Researcher: A methionine on one strand of the target, a PqqD family protein from Coriobacteriales, lies under our starting nanobody.

The target sequence is MSTSTIHTMNSPAPRREVPMKIAKGFVRRAVGDSYMVVPVGMRTQDIPGVIALSETGDFIWRKLENGATEEELVDALLVEYDVDRQRAEAGVRGFVAELADKGWLED

The starting nanobody is EVQLVESGGGLVQPGGSLRLSCAASGGLSSINIVGWFRQAPGKEREFVAAISVRSGATAYADSVKGRFTISADNSKNTAYLQMNSLKPEDTAVYYCAKARNRRGTDWGQGTLVTVSS

Backbone model:
């Protein structure tokens, strides 16, 4: 029947309908044409330095400061940049997964 | 991996000046951003200043703007923090750091600045 096709194509993804937000303790600052994130307060106890962001990384970070779902991040990238959806989805999924792994997203 | 070592701390009177150094053992040009942080006794570590090594662009904490200047000298593989008009509130251990994107607690030893009469 069709059940097996559904299981294969719909492998679990991150909580795409729940907004994700950057954890507390970060301040974003521009340094010329570059972007960095600075740990503040207690966050400096587990981040011994600054975080450098690419242009698109900074774009995603700004959206996550206010909260965004994965779908909202992808849609925002498609409006702002000339990229196809598959590339935007892969980029967002990868970036968000790294943030989650490092503990930089709110629980 | 580039190692950073802080030096240049010392005792200075209020209103005085001091220049801190951040020596990069693997070459300064191989890191994107150098930052300075400081930690006063009983307080949390706080951001002071940063410089983009390639572009020379800078950022400062509000508490030090106009008094501190960060710079980089690739020929010497060293970043500097020039601290002018020092105040007792600037008393702290100063740390330099590079761009990081992982968790950790591997701050360097830092260099102590004491501003006291």
């Amino acid at each position: 029947m069709s059940t097996s096709t559904i299981h294969t194509m719909n492998s679990p993804a991150p909580r795409r309908e729940v907004p994700m937000k950057i954890a507390k303790g970060f301040v974003r600052r521009a340094v010329g044409d570059s972007y960095m994130v600075v740990p503040v307060g207690m966050r400096t106890q587990d981040i011994p330095g600054v975080i450098a962001l690419s242009e698109t990384g900074d774009f995603i970070w700004r959206k996550l400061e206010n909260g965004a779902t994965e779908e909202e991040l992808v849609d925002a990238l498609l409006v702002e940049y000339d990229v196809d959806r598959q590339r935007a989805e892969a980029g967002v999924r990868g970036f968000v997964a790294e943030l989650a792994d490092k503990g930089w997203l709110e629980d | 991996e580039v190692q950073l070592v802080e030096s240049g701390g010392g005792l200075v009177q209020p209103g005085g000046s001091l220049r801190l150094s951040c020596a990069a053992s693997g070459g300064l040009s191989s890191i994107n951003i150098v930052g300075w942080f400081r930690q006063a006794p009983g307080k949390e570590r706080e951001f002071v200043a940063a410089i983009s090594v390639r572009s020379g662009a800078t950022a400062y904490a509000d508490s030090v703007k106009g008094r501190f200047t960060i710079s980089a000298d690739n020929s010497k593989n060293t970043a500097y923090l020039q601290m002018n008009s020092l105040k007792p509130e600037d008393t702290a251990v100063y740390y330099c750091a590079k761009a990081r994107n992982r968790r950790g607690t591997d701050w360097g030893q830092g260099t102590l600045v004491t501003v006291s009469s």

Numbering runs sequentially along each chain, not by an antibody scheme. What holds them together?

Modeller: All structures and binding changes here are computed predictions, not measurements. Binder Ile33, Phe47 and Ala50 rest on that methionine, target Met36, while CDR3 hydrogen-bonds to the target backbone at Asp46 and Val50. Each variant is compared with the template, the best design so far.

Researcher: In CDR3, Arg100 touches target Pro48 and Val50, and Gly104 bonds to target Asp46. Are Arg100Glu and Gly104Ser likely to harm binding?

Modeller: No, they are predicted to help, and this becomes the template. The pose shifts: Glu100 pairs backbones with target Ala52, and Ser104 meets target Gly49. The new alignment may explain the gain.

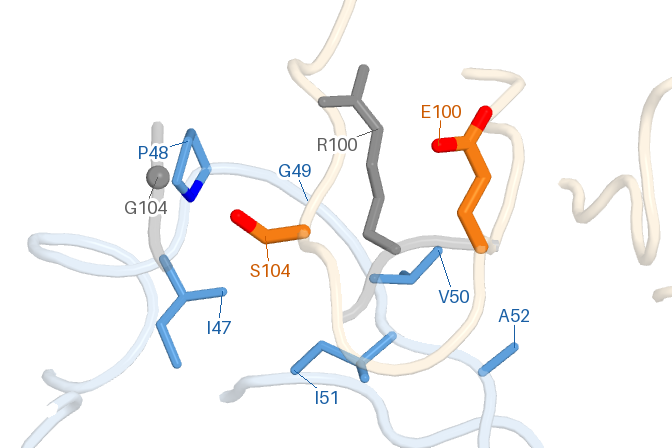
Arg100Glu and Gly104Ser near target Gly49 and Ala52, old binder laid onto the new pose, with old side chains gray, new ones orange and target residues blue. Only one of the repeated predictions is pictured each time, with dashes for its possible hydrogen bonds; some don't hold up in repeat predictions, and the text doesn't count them.

Researcher: Ala99 sits against target Val50, Ile51 and Ala52, and Ser104 against target Gly49. True or false: Ala99Thr with Ser104His weakens binding.

Modeller: True, as predicted. No reliable pose emerges; either larger side chain could crowd this close approach.

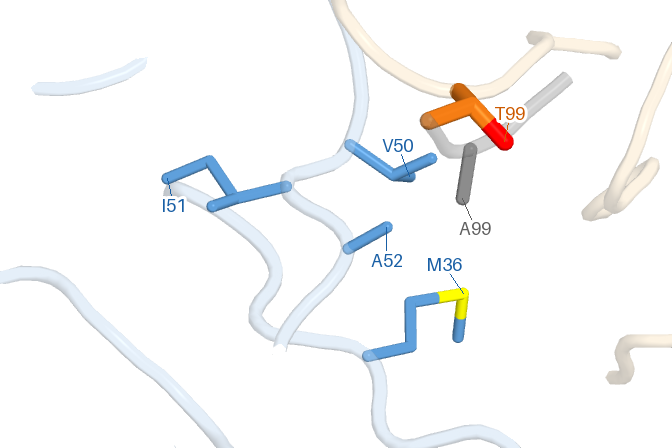
Ala99Thr beside target Val50, Ile51 and Ala52.

Researcher: Ser52 in CDR2 grazes target Val31 and Ser34. Before I order Ser52Asn, does it hurt?

Modeller: No, it is predicted to be essentially neutral, so the template stays. Asn52 hydrogen-bonds to target Asp33 and the Val31 backbone, perhaps merely replacing bonds to water.

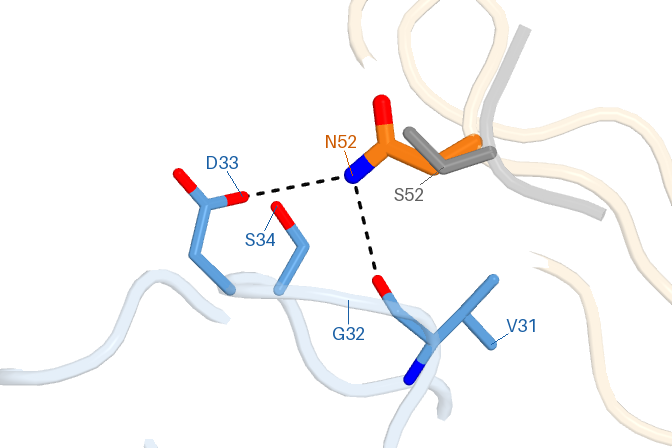
Ser52Asn beside target Val31 and Asp33.

Researcher: Lys98 skims target Val50. Verdict on Lys98Asn, with Ser52Lys near target Val31 and Ser104Arg at target Gly49?

Modeller: Detrimental in the prediction, with no dependable pose. Long, charged side chains may not fit where the serines sat.

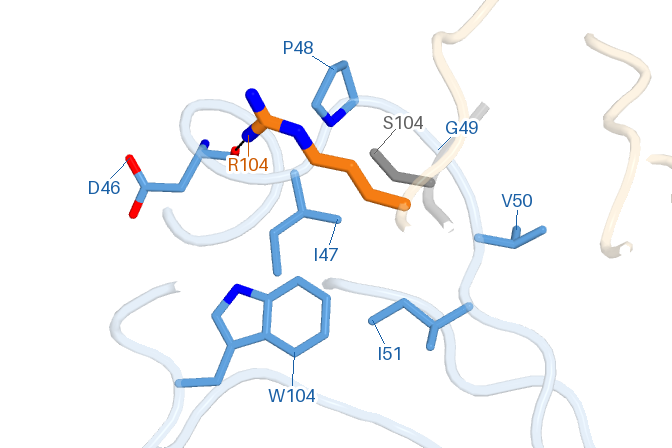
Ser104Arg near target Pro48, Gly49 and Val50.

Researcher: Asp106 brushes target Pro48. What is the impact of Asp106Leu, with Ala99Gly at target Val50 to Ala52 and Ser104Pro at target Gly49?

Modeller: Predicted binding decreases, and the pose becomes uncertain. Glycine removes a packing methyl and proline constrains the backbone, so either might disturb CDR3.

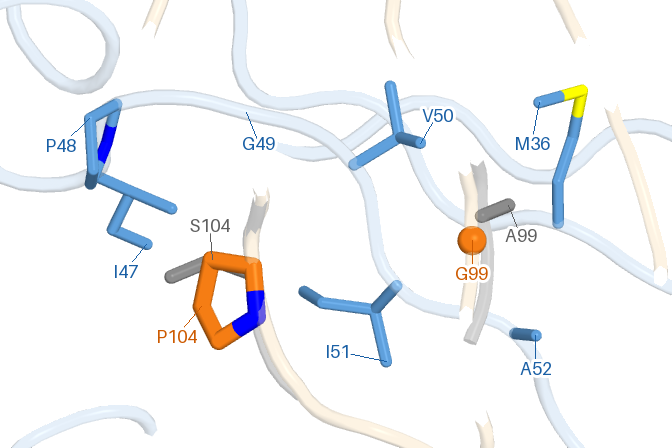
Ala99Gly and Ser104Pro along target Gly49 to Ala52.

Researcher: Glu100 bonds to target Ala52, Arg103 grazes target Val50 and Ile51, and Ser104 meets target Gly49. Are Glu100Gly, Arg103Phe and Ser104Met likely to be harmful?

Modeller: Yes, likely harmful. No convincing complex forms, possibly because the loop becomes both floppier and bulkier.

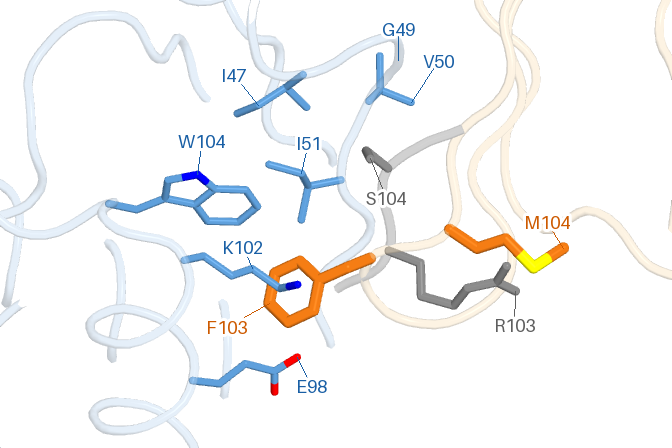
Arg103Phe and Ser104Met near target Gly49, Ile51 and Lys102.

Researcher: Ile33 in CDR1 contacts target Val31, Ser34 and Met36; Arg54 has no steady partner; Arg102 touches target Ala52 and Phe95 and salt-bridges target Glu98. True or false: Ile33Tyr, Arg54Gln and Arg102Asp weaken binding.

Modeller: True, it is predicted to weaken. Tyr33 trades target Ser34 for Ala52, and Gln54 stays free. Asp102 keeps the backbone bond but loses the helix contacts, plausibly repelled by target Glu98.

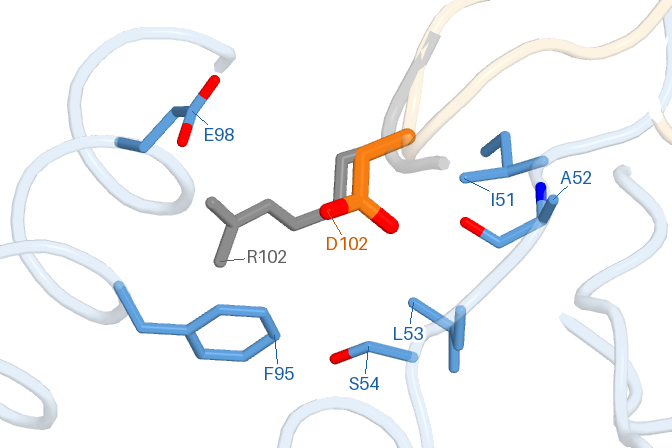
Arg102Asp near target Ala52, Phe95 and Glu98.

Researcher: Ala50 in CDR2 rests on target Met36. Before I order Ala50Lys, does it hurt?

Modeller: Yes, predicted binding suffers greatly, leaving no reliable pose. Lysine probably forces length and charge into a tight, nonpolar spot.

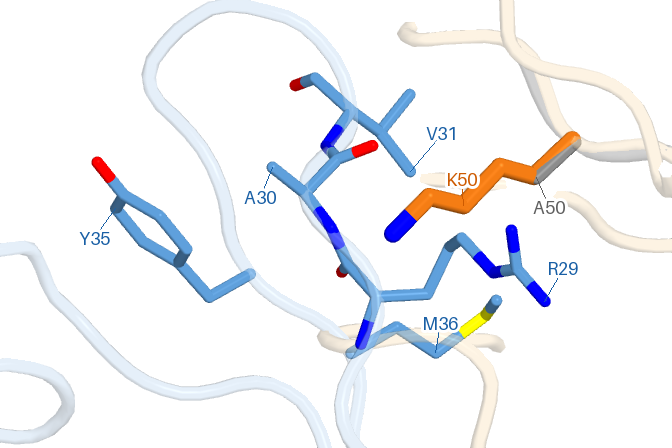
Ala50Lys near target Val31 and Met36, laid onto the earlier pose.

Researcher: Verdict on Ser52Asn, beside target Val31, with Ala99Trp, against target Val50 to Ala52?

Modeller: Strongly detrimental in the prediction, with no settled pose. Ser52Asn alone is neutral, which points to tryptophan overfilling the alanine's space.

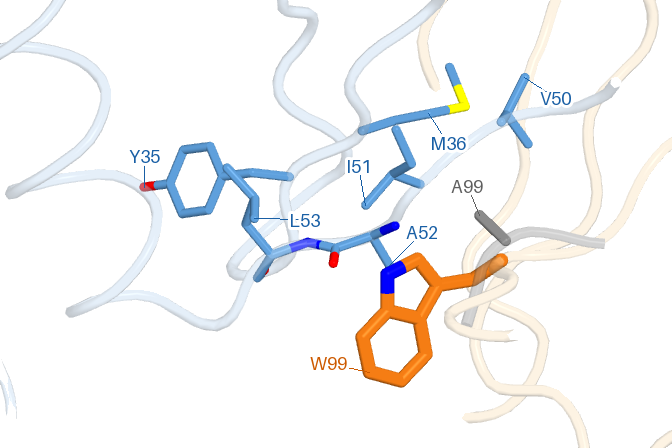
Ala99Trp near target Val50 to Ala52, laid onto the earlier pose.

Researcher: What is the impact of Ile33Tyr alone, where isoleucine contacts target Val31, Ser34 and Met36?

Modeller: Predicted binding decreases. The pose is uncertain, although the earlier tyrosine variant retains one. The ring may suit this patch less well than a compact, branched side chain.

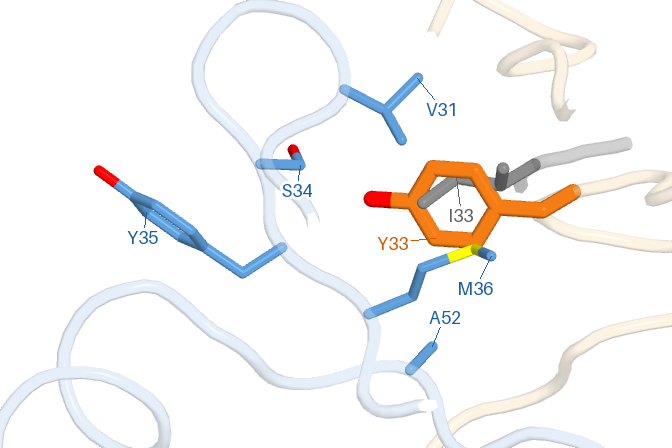
Ile33Tyr beside target Val31, Ser34 and Met36.

Researcher: Asn101 skims target Ala52 to Ser54, Arg102 reaches target Phe95 and Glu98, and Ser104 meets target Gly49. Are Asn101Gly, Arg102Leu and Ser104Ala likely to be harmful?

Modeller: No, likely beneficial, and all enter the template. Gly101 now pairs backbones with target Ala52, and Ala104 stays on target Gly49. Leu102 nestles among target Phe95, Glu98, Leu99 and Trp104, its backbone bonding to target Lys102. Nonpolar burial may outweigh the lost salt bridge, though no replacement is isolated.

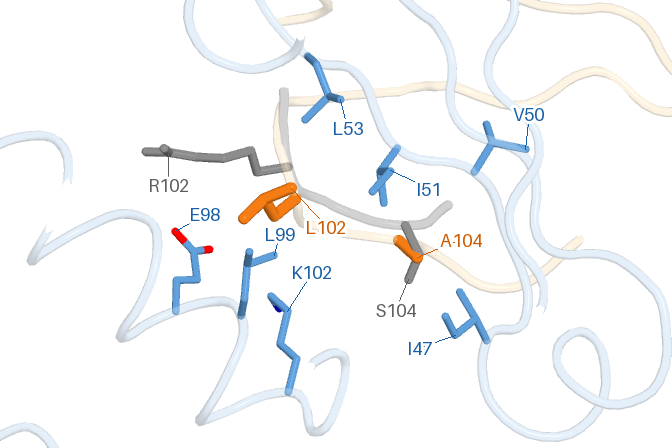
Arg102Leu and Ser104Ala near target Ile51, Glu98 and Leu99.

Researcher: Arg103 only grazes target Val50 and Ile51. True or false: Arg103Glu weakens binding.

Modeller: False; predicted binding barely shifts, and the template stays. Glu103 forms a salt bridge with target Lys102, perhaps too exposed to add much.

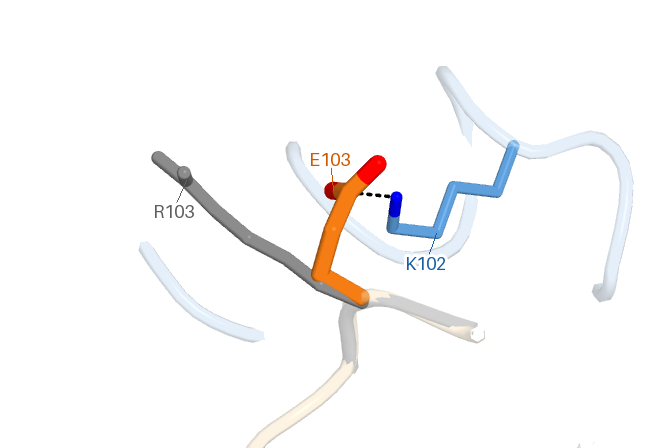
Arg103Glu beside target Lys102.

Researcher: Ser52 brushes target Val31, Ser55 has no steady contact, and Thr105 brushes target Pro48 and Gly49. Before I order Ser52Asn, Ser55Leu and Thr105Ser, do they hurt?

Modeller: No, they are predicted to help, giving a new template. Asn52 bonds to target Val31 and Asp33, Leu55 leans on Asp33, and Ser105 pairs backbones with target Gly49. Binder Arg54 also gains a salt bridge to target Asp33, so the grip on that loop may be collective.

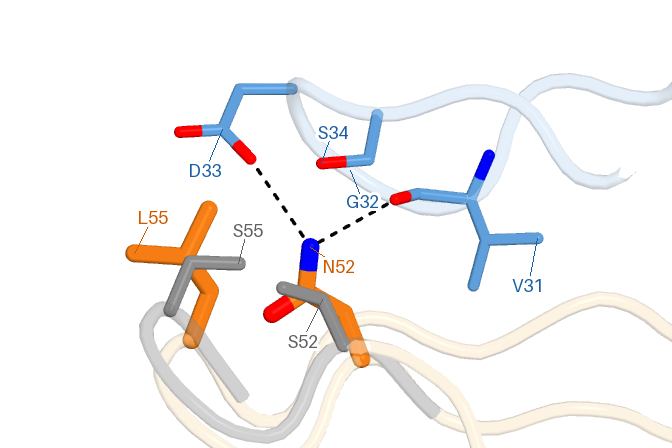
Ser52Asn and Ser55Leu around target Val31 to Ser34.

Researcher: Ile33 covers target Val31, Ser34 and Met36, Ala99 meets target Val50 to Ala52, and Arg103 grazes target Val50 and Ile51. Verdict on Ile33Phe, Ala99Leu and Arg103Met?

Modeller: Severely detrimental in the prediction, without a credible pose. Crowding at binder positions 33 and 99 would fit the earlier enlargements there.

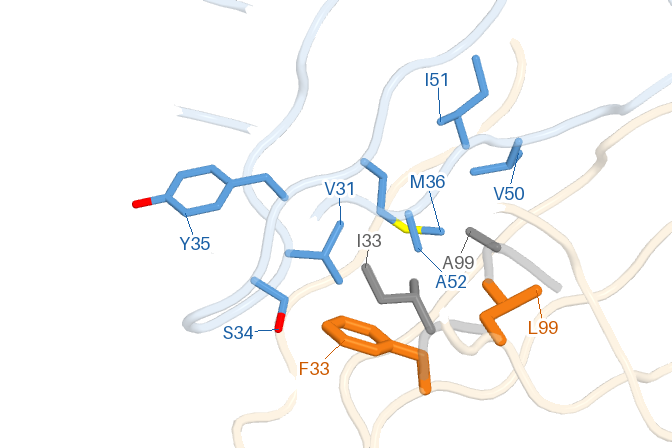
Ile33Phe and Ala99Leu near target Met36 and Val50 to Ala52.

Researcher: Leu55 touches target Asp33, Gly101 bonds to target Ala52, and Leu102 lies against target Phe95 and Trp104. What is the impact of Leu55Tyr, Gly101Phe and Leu102Val?

Modeller: Predicted binding drops sharply, with no trustworthy pose. Phenylalanine might disrupt the backbone pairing, and valine might not reach far enough.

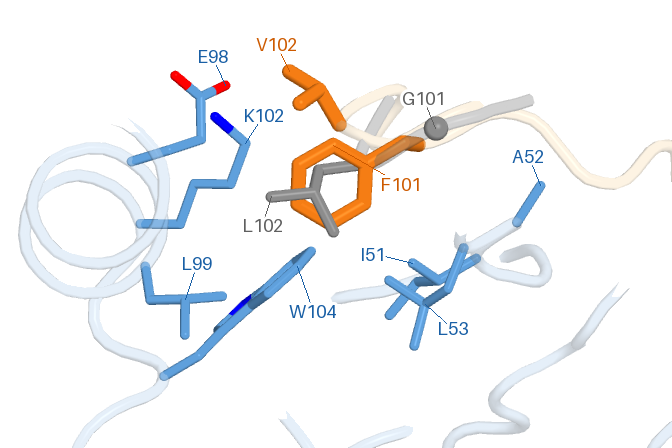
Gly101Phe and Leu102Val near target Ala52, Leu99 and Trp104.

Researcher: Arg103 still skims target Val50 and Ile51. Is Arg103Glu likely to harm this template?

Modeller: No, it is predicted to help and is carried forward. Glu103 again salt-bridges target Lys102, despite like-charged target Glu98 nearby. The contacts don't explain why it helps only now.

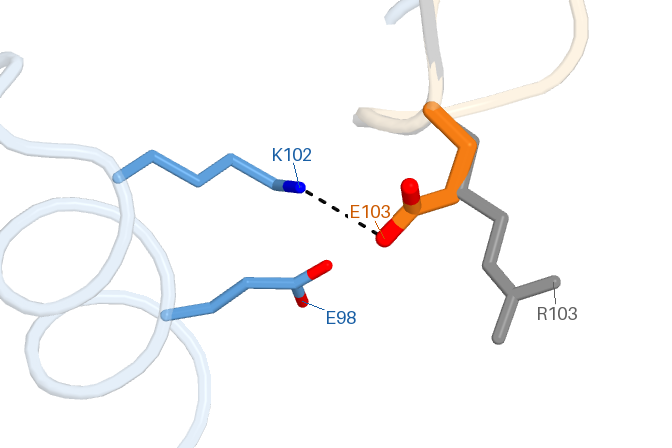
Arg103Glu beside target Glu98 and Lys102.

Researcher: Asn52 and Leu55 hold target Val31 to Asp33, and Leu102 lies against target Phe95 and Trp104. True or false: Asn52Ala, Leu55Thr and Leu102Arg weaken binding.

Modeller: True, according to the prediction. Arg102 regains its salt bridge to target Glu98 but leaves target Trp104. Ala52 loses the hydrogen bonds, Thr55 disengages, and Arg54 releases target Asp33. Either region could account for the decline.

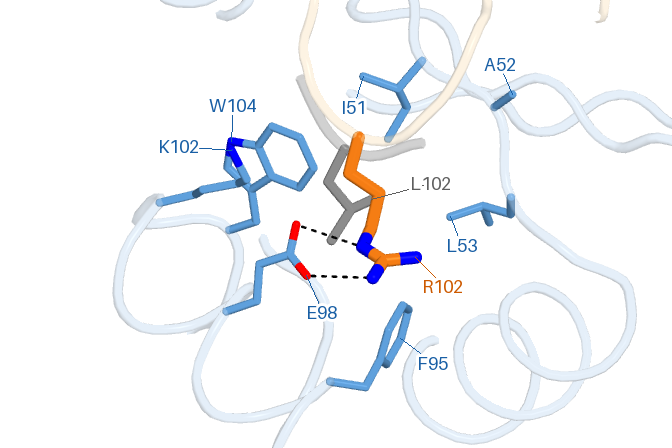
Leu102Arg near target Phe95, Glu98 and Trp104.

Researcher: Ala50 touches target Val31 and Met36, Arg54 pairs with target Asp33, and Leu102 meets target Phe95 and Trp104. Before I order Ala50His, Arg54Tyr and Leu102Met, do they hurt?

Modeller: Yes, predicted binding suffers badly, and no clear pose remains. Histidine may crowd the site as lysine seems to, and tyrosine cannot keep the salt bridge.

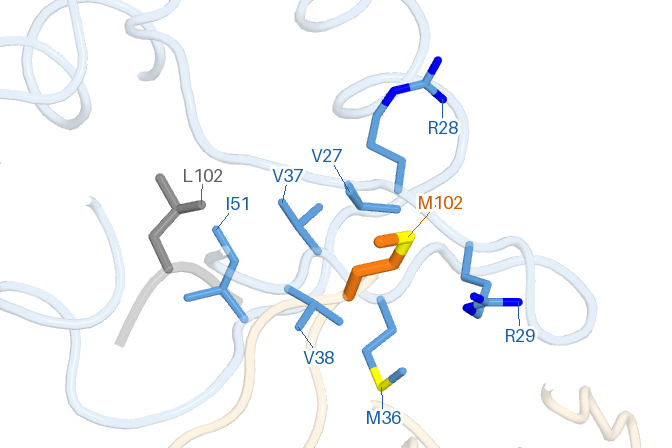
Leu102Met, laid onto the earlier pose, with target Arg29, Met36 and Ile51 drawn.

Researcher: Leu102 contacts target Phe95 and Trp104, Glu103 pairs with target Lys102, and Ser105 brushes target Pro48 and Gly49. Verdict on Leu102Asn, Glu103Phe and Ser105Asp?

Modeller: Highly detrimental in the prediction. Asn102 has no steady contact, Phe103 lies on target Lys102 and Trp104, and Asp105 stays peripheral. The ring apparently cannot offset the lost leucine packing and salt bridge.

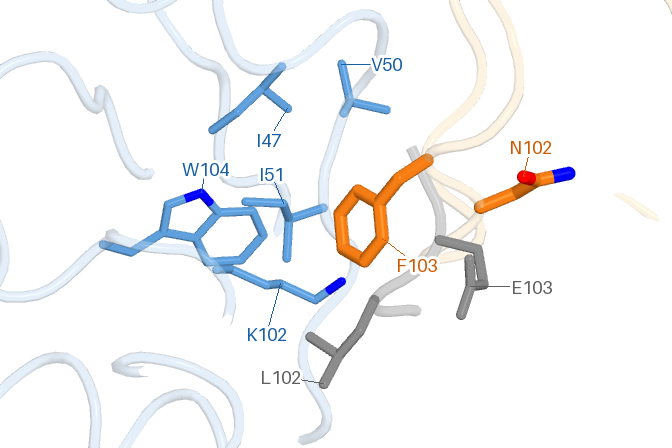
Leu102Asn and Glu103Phe near target Lys102 and Trp104, old binder laid onto the new pose.

Researcher: Which design is best overall?

Modeller: The template that gains Arg103Glu. It is predicted to bind far better than the start, with a moderately confident interface.

Its sequence is EVQLVESGGGLVQPGGSLRLSCAASGGLSSINIVGWFRQAPGKEREFVAAINVRLGATAYADSVKGRFTISADNSKNTAYLQMNSLKPEDTAVYYCAKAEGLEASDWGQGTLVTVSS

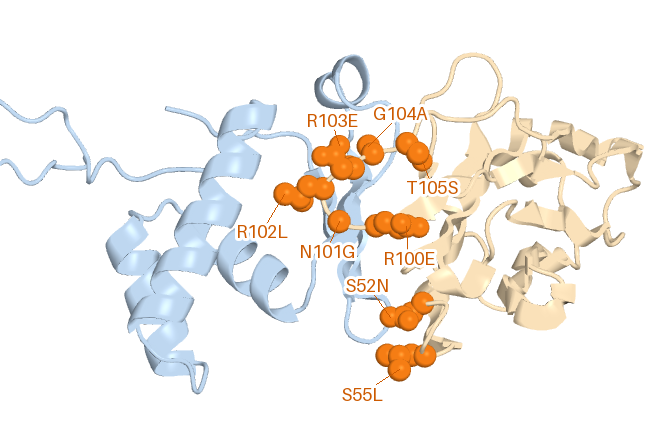
The final complex, target pale blue and binder pale orange, with changed side chains as orange spheres.

Researcher: What does this target want from a binder?

Modeller: The predictions favor compact nonpolar residues against its strands: binder Ile33 and Ala50 at target Val31 and Met36, and binder Ala99 at target Val50 to Ala52. Framework Phe37, Phe47 and Trp107 supply aromatic packing. In CDR3 they favor Gly101 pairing backbones, Leu102 against target Phe95 and Trp104, Glu103 facing target Lys102, and a small residue at 104. In CDR2, Asn52, Arg54 and Leu55 together hold the loop around target Asp33.

They disfavor rings at binder position 33, bulk at 50, 99 or 104, and short polar residues at 102, though much of that evidence comes from combined replacements.